User: A lone tryptophan sits in a largely acidic surface site on the target, type III pantothenate kinase from Methylibium petroleiphilum.

Target sequence: MTLLAIDIGNTRLKWALYPSAVPGSEPVAHGARFLETIDQLGEAEWAGLAPPPRHVLGCCVASDSVRHRVEEQLELWDVAPRWVVPGAAEAGVTNGYDHPMRLGSDRWVALIGARARVLAAGARRPVLVVMAGTAVTVDALDADGRFLGGLILPGHGIMLRALEAGTAGLRVPTGEVREFPTNTSDALTSGGNFAIAGAIERMHRHLQQRCGEPPLCIVTGGAGWKVVPALTIDHELIDTLIFDGLLTIAAQRG

Starting minibinder, 63 residues: MSELERIFAEVSRLLDDPDLPPSGVRKAFFRALRARVALGNANPALVAVFERSLARFHAMLRQ

In silico complex, binder last:
Amino acid sequence: MTLLAIDIGNTRLKWALYPSAVPGSEPVAHGARFLETIDQLGEAEWAGLAPPPRHVLGCCVASDSVRHRVEEQLELWDVAPRWVVPGAAEAGVTNGYDHPMRLGSDRWVALIGARARVLAAGARRPVLVVMAGTAVTVDALDADGRFLGGLILPGHGIMLRALEAGTAGLRVPTGEVREFPTNTSDALTSGGNFAIAGAIERMHRHLQQRCGEPPLCIVTGGAGWKVVPALTIDHELIDTLIFDGLLTIAAQRG
Amino acid sequence: MSELERIFAEVSRLLDDPDLPPSGVRKAFFRALRARVALGNANPALVAVFERSLARFHAMLRQ
């Protein structure tokens, strides 16, 4: 079952082609594209792919118009995509959000990928799932696969723009992370980095206290590499976590 | 009769249809695109015709 997995964020679309829906497997092709150029996907990225996918599964947190533009590109292969809708339970994860469908589909898919990965390693431990992108989400999964809830906070870029709004000097060069920064660039860079790491470590503490054992911590998203050096907790950086979740869903639904 | 020649004739006919709806234009574009990929570089004159056809479909889709 050749599968095209699609992750549509608010800034970028990521895709990967798999010969079969095997969680943790390597794709035979993959790519990413800014949302502004989605109309080029068929011609620029997909027309040369072989074999063409027979199935398409994705998650989309962007607008319906972005999703429809992607569907138009999939007419290249005459294949209809399925889009993940968060529900009360799937793939060993139960959804503790008050209104399950209001959870971002990317967060839901990432929780499923994290659960599948923990179970495949023979572990039944709590997991903190960190998605570092435009926003940062920090989601708590207990040892039984219950999503207990999580945080949404601005990503580093959003923090910087918020501080620079309404000032004459918006362009401060990117600084370095320092223990005690002594210039504006380093102070902004370190402050955003520490705020994100601090939120992650606080939620790790909450989950550990709730569950009585240290949680695993999985970090994903395009900005994950910027956050992980500031973490004092053990963690694993997994760039493909969303795709692992999509593969898990595809494999279980048949 | 070559499948590529059949596709070329159909693409040419569709390019001349002033009433083709946007969904029909997109379908014709992707059919021409798949034919262009299958053709490779084996016939430069036919490649040039498909490339011009693709450019015309692009213009129609942007309306």

How are replacements in this binder judged?

Advisor: Each candidate is compared with the parent sequence, the best design so far. All structures and binding effects here are computed predictions, not experimental findings.

User: Binder L54, in helix 3, has no steady target contact. Is the L54R candidate a stronger binder than the parent sequence?

Advisor: Yes, it is predicted to be far stronger, and L54R carries forward. Arginine lies against target E43 in a salt bridge, suggesting that a long polar side chain suits this spot. Binder F29, L33 and L61 gain contacts with target E43, L76 and D39 respectively, while binder V37 leaves target A47.

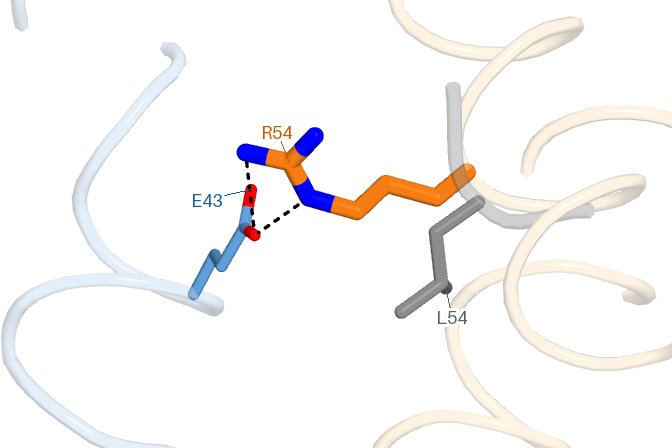
L54R beside target E43, with the old side chain gray, the new one orange and target residues blue. These views use one predicted model apiece and draw its polar contacts as dashes; the discussion ignores those that don't recur across predictions.

User: Binder L61 now rests against target D39. Would L61R hurt how this binder sticks?

Advisor: Yes, it's predicted to hurt, so leucine stays. Arginine forms salt bridges with target D39 and E72, but repulsion from nearby target R69 may outweigh them.

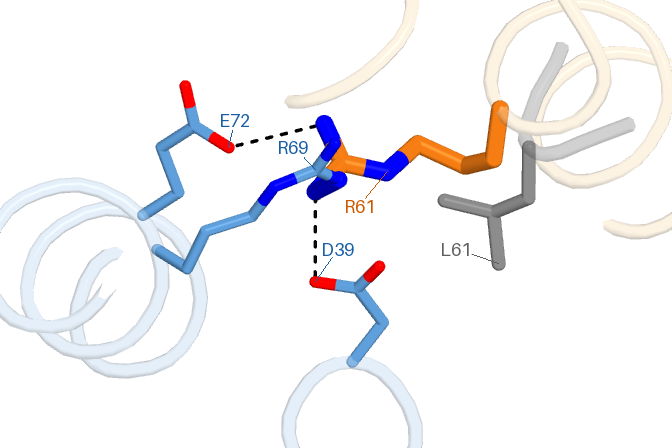
L61R with target D39, R69 and E72.

User: Binder S23 lacks a steady contact, and F57 only grazes target D39 and Q73. Does S23R+F57Y lose affinity?

Advisor: No, it gains predicted affinity, and both replacements are kept. Binder R23 brushes target E75, while Y57 hydrogen-bonds to target Q73 and the D39 backbone. The added hydroxyl plausibly helps, though this pairing cannot assign credit.

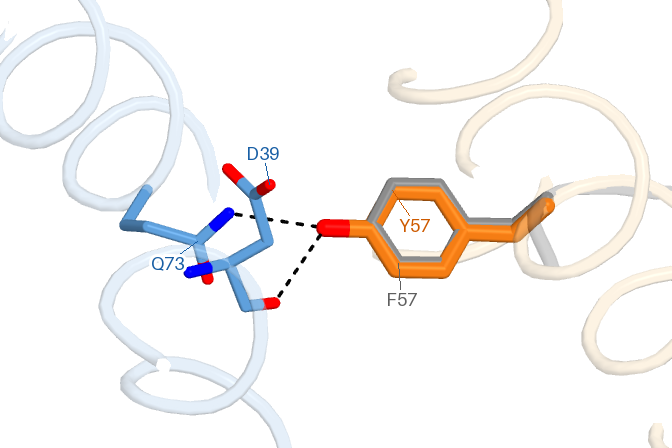
F57Y with target D39 and Q73.

User: Binder F30, in helix 2, lies against target Q73, E75 and L76. Does binding survive F30Y intact?

Advisor: No, modelled binding weakens. Tyrosine trades packing against target Q73 for a hydrogen bond, and binder L33 loses target L76. The bond may not repay the cost of taking the hydroxyl out of water.

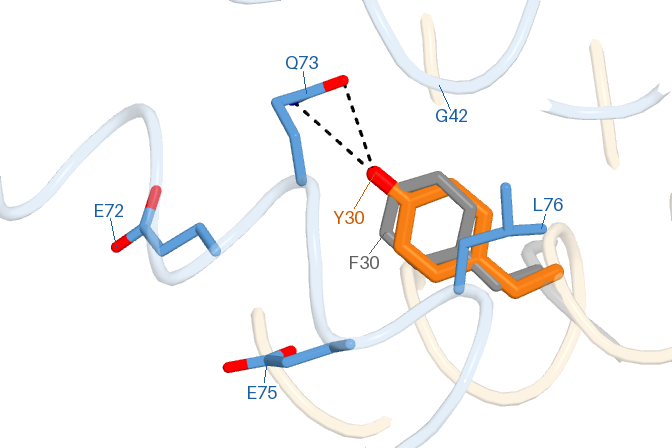
F30Y with target Q73, E75 and L76.

User: Binder L33 touches target E43, A47 and L76. Binder R34 lies against L76, hydrogen-bonds to its backbone and pairs with target D78. Is L33V+R34E a stronger binder than the parent sequence?

Advisor: No, it is predicted to be far weaker. No reliable bound arrangement emerges, so its contacts are unknown. Valine's shorter reach and an acid near target D78 could each contribute.

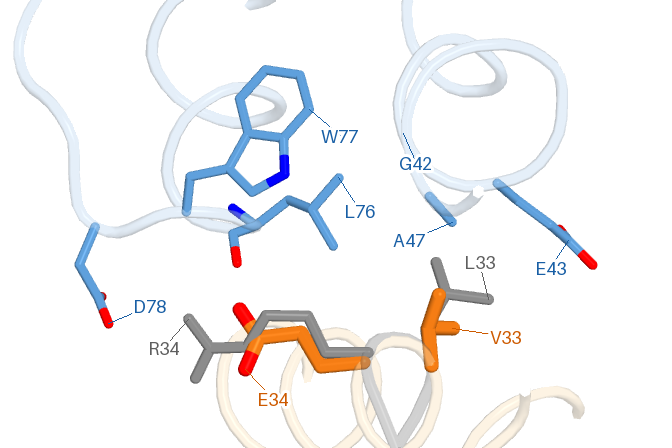
L33V+R34E laid onto the parent's pose, near target E43, A47, L76 and D78.

User: Would F30L hurt binding, given the binder ring's contacts with target Q73, E75 and L76?

Advisor: Yes, it's expected to hurt. Leucine keeps target E75 and L76 but misses Q73, probably because it covers less surface than the ring.

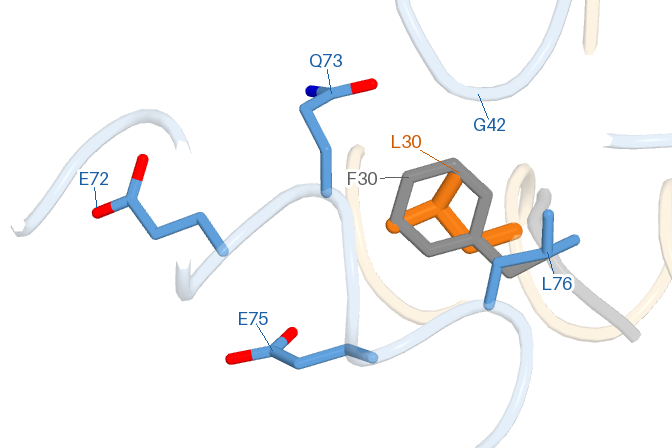
F30L with target Q73, E75 and L76.

User: Binder R54 forms a salt bridge with target E43. Does R54A lose affinity?

Advisor: Yes, much predicted affinity is lost. Alanine makes no steady contact, binder Y57 loses its hydrogen bonds, and binder L61 leaves target D39. Reaching E43 may steady this whole stretch of helix 3.

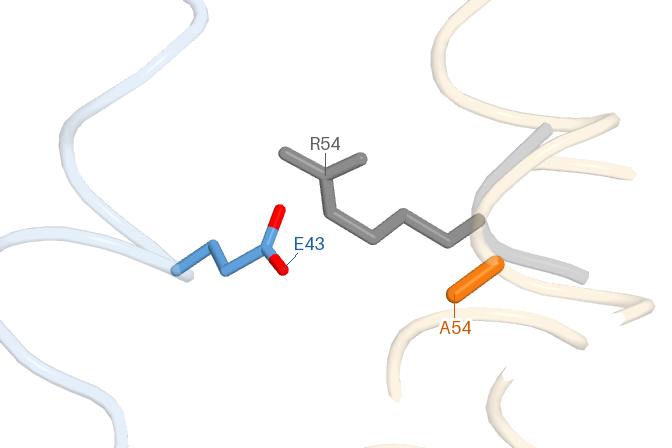
R54A with target E43.

User: Binder R26 nestles against target E72 and E75, forming salt bridges. Does binding survive R26E intact?

Advisor: No, computed binding weakens sharply. Glutamate sits near those same acids, which presumably repel it, and binder Y57 loses its bond to the target D39 backbone.

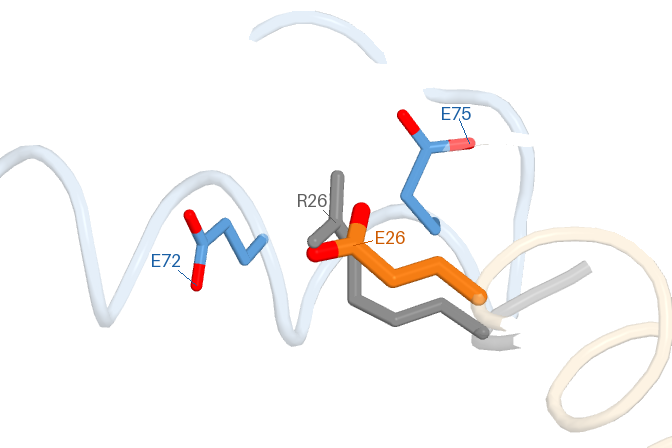
R26E with target E72 and E75.

User: Binder R23 just skims target E75. Is R23H a stronger binder than the parent sequence?

Advisor: No, it is predicted to be about equivalent, and arginine stays. Histidine has no lasting contact, suggesting that the light touch contributes little.

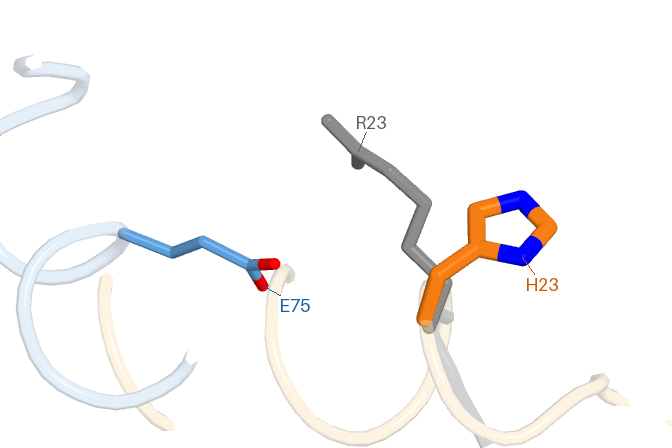
R23H with target E75.

User: Binder R34 engages target L76 and D78, while binder Y57 bonds to target D39 and Q73. Would R34I+Y57D hurt binding?

Advisor: Yes, it's predicted to hurt badly, and the binder cannot be placed with confidence. Isoleucine cannot supply arginine's polar bonds, and aspartate would bring negative charge toward target D39. Either or both could be responsible.

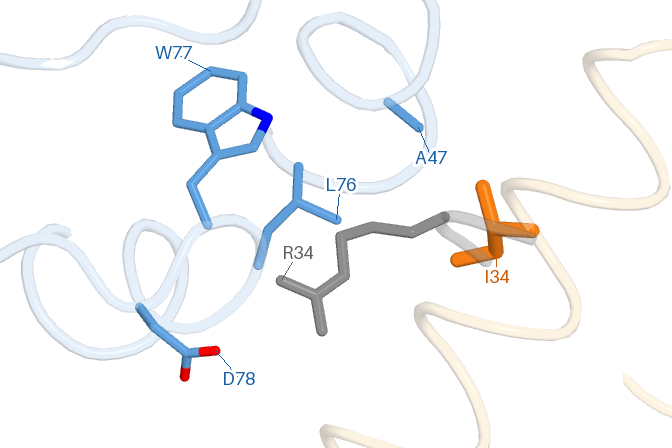
R34I laid onto the parent's pose, near target A47, L76, W77 and D78.

User: Binder E5, in helix 1, has no stable target contact, while L61 touches target D39. Does E5D+L61R lose affinity?

Advisor: Yes, modelled affinity is lost. Binder D5 stays out of contact, and R61 again pairs with target D39 and E72 close to R69. Since L61R alone also fares worse, it is the likelier cause.

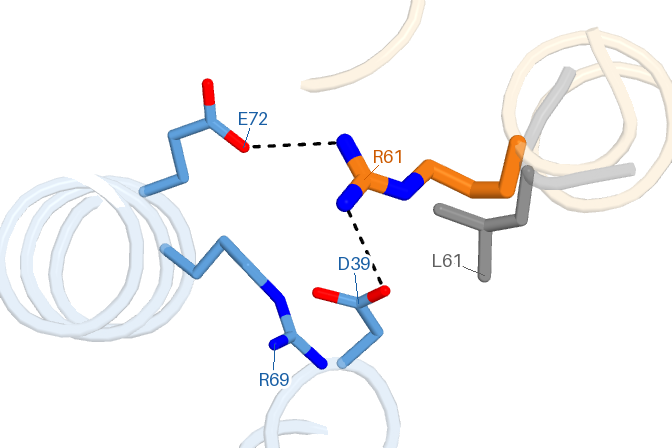
L61R, from E5D+L61R, with target D39, R69 and E72.

User: Does binding survive R26M intact, given the binder arginine's packing and salt bridges with target E72 and E75?

Advisor: No, predicted binding weakens greatly. Methionine still lies against both acids but forms no salt bridges, which suggests that the positive charge matters beyond filling the space.

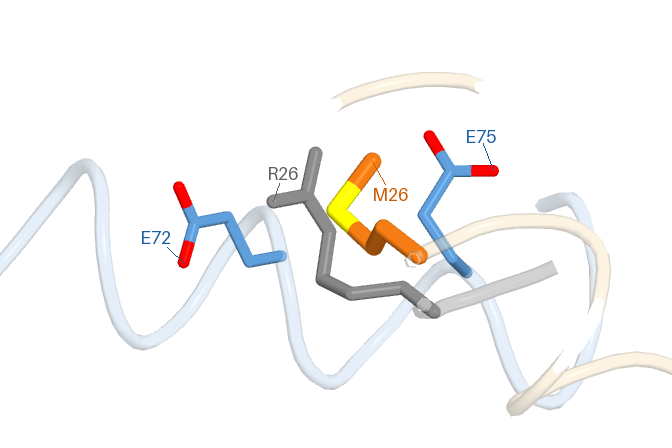
R26M with target E72 and E75.

User: Neither binder L14 nor K27 consistently touches the target. Is L14A+K27R a stronger binder than the parent sequence?

Advisor: No, computed binding is about the same, and neither replacement is kept. The new residues also lack steady contacts, which fits that result.

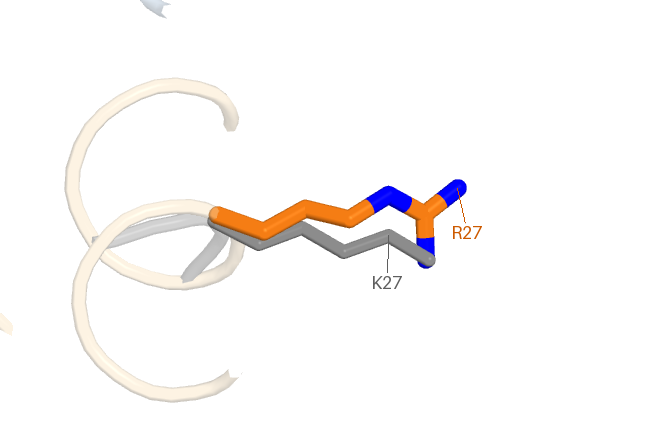
K27R, with no target residue near enough to draw.

User: Binder F30 covers target Q73, E75 and L76, and binder L61 meets target D39. Would F30I+L61V hurt binding?

Advisor: Yes, it's expected to hurt severely. Valine retains target D39, while isoleucine keeps E75 and L76 but loses Q73. Losing the ring may matter, and both beta-branched residues tend to suit helices less well, but their effects cannot be separated.

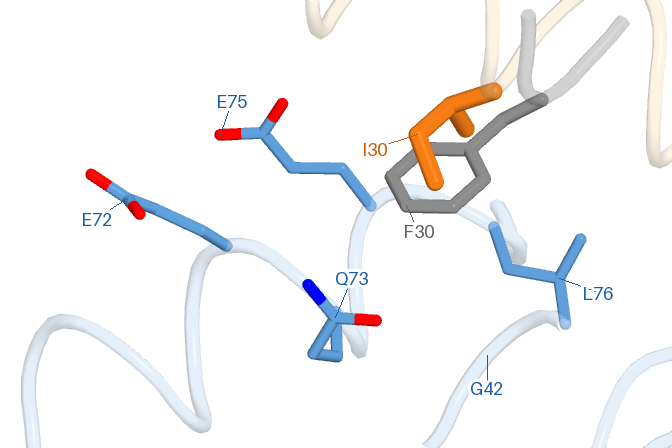
F30I with target Q73, E75 and L76.

User: Does R54Q lose affinity, given the binder arginine's salt bridge to target E43?

Advisor: No, predicted affinity is roughly preserved, though the parent sequence keeps arginine. Glutamine hydrogen-bonds to target E43, so a polar link seems sufficient here even without a charge.

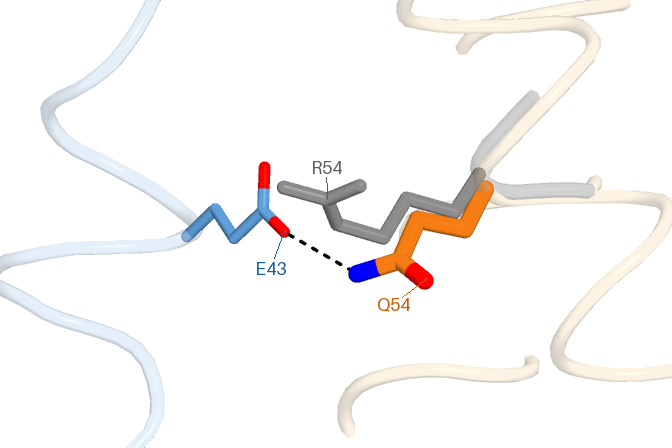
R54Q with target E43.

User: Binder L61 leans on target D39. Does binding survive L61Y intact?

Advisor: No, modelled binding weakens greatly. Tyrosine finds no steady contact, binder Y57 loses its hydrogen bonds, and binder L33 leaves target L76. The bulky ring may disturb how the neighboring residues sit.

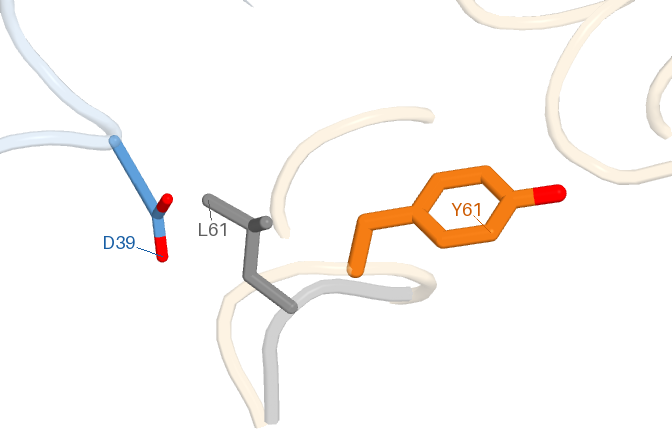
L61Y with target D39.

User: Binder F8, in helix 1, makes no sustained target contact. Is F8I a stronger binder than the parent sequence?

Advisor: Yes, it is predicted to be stronger, and F8I carries forward. Isoleucine makes no steady contact either, and binder L33 loses target L76, so the contacts do not explain the gain.

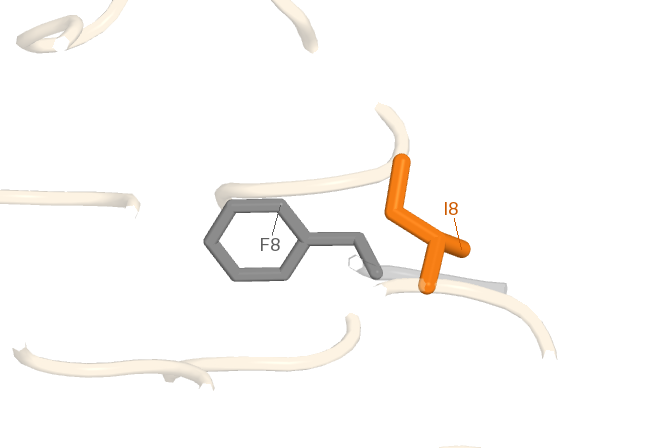
F8I, with no target residue near enough to draw.

User: Which candidate ranks best overall?

Advisor: The one carrying F8I+S23R+L54R+F57Y, which is predicted to bind far better than the start and has a confidently modelled interface.

Its sequence: MSELERIIAEVSRLLDDPDLPPRGVRKAFFRALRARVALGNANPALVAVFERSRARYHAMLRQ

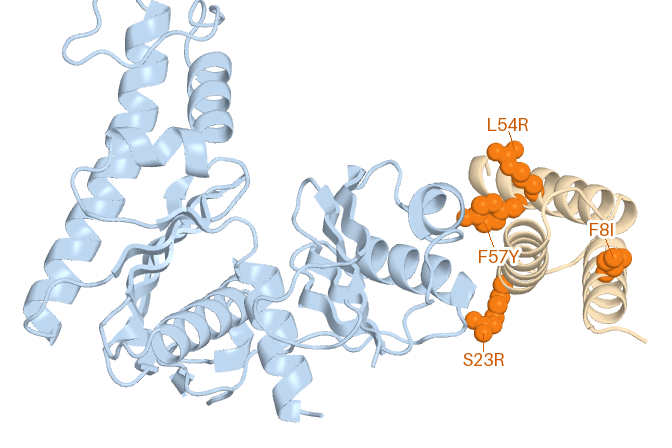
The whole final complex, with the target pale blue, the binder pale orange and side chains that differ from the start as orange spheres.

User: What does this target want from a binder?

Advisor: The predictions favor positive and polar side chains facing its acids, around a hydrophobic center. On binder helix 2, that means arginine at 26 for target E72 and E75, and phenylalanine at 30 across target Q73, E75 and L76. The best candidate also keeps binder L33 against target E43 and A47, and binder R34 at target L76 and D78, though neither is varied alone. Binder R23 ends up in a salt bridge with target E75, but histidine fares similarly.

On binder helix 3, they favor a long polar residue at 54, arginine or glutamine, to reach target E43, and leucine at 61 against target D39. Tyrosine at 57 probably helps by bonding to target Q73 and the D39 backbone. Away from the interface, isoleucine is preferred to phenylalanine at binder position 8.

The predictions argue against removing or reversing the binder's charge at 26, hydroxylating or replacing the ring at 30, placing alanine or leucine at 54, and placing arginine or tyrosine at 61. Acids at 34 and 57 are also suspect, although they appear only in combined replacements.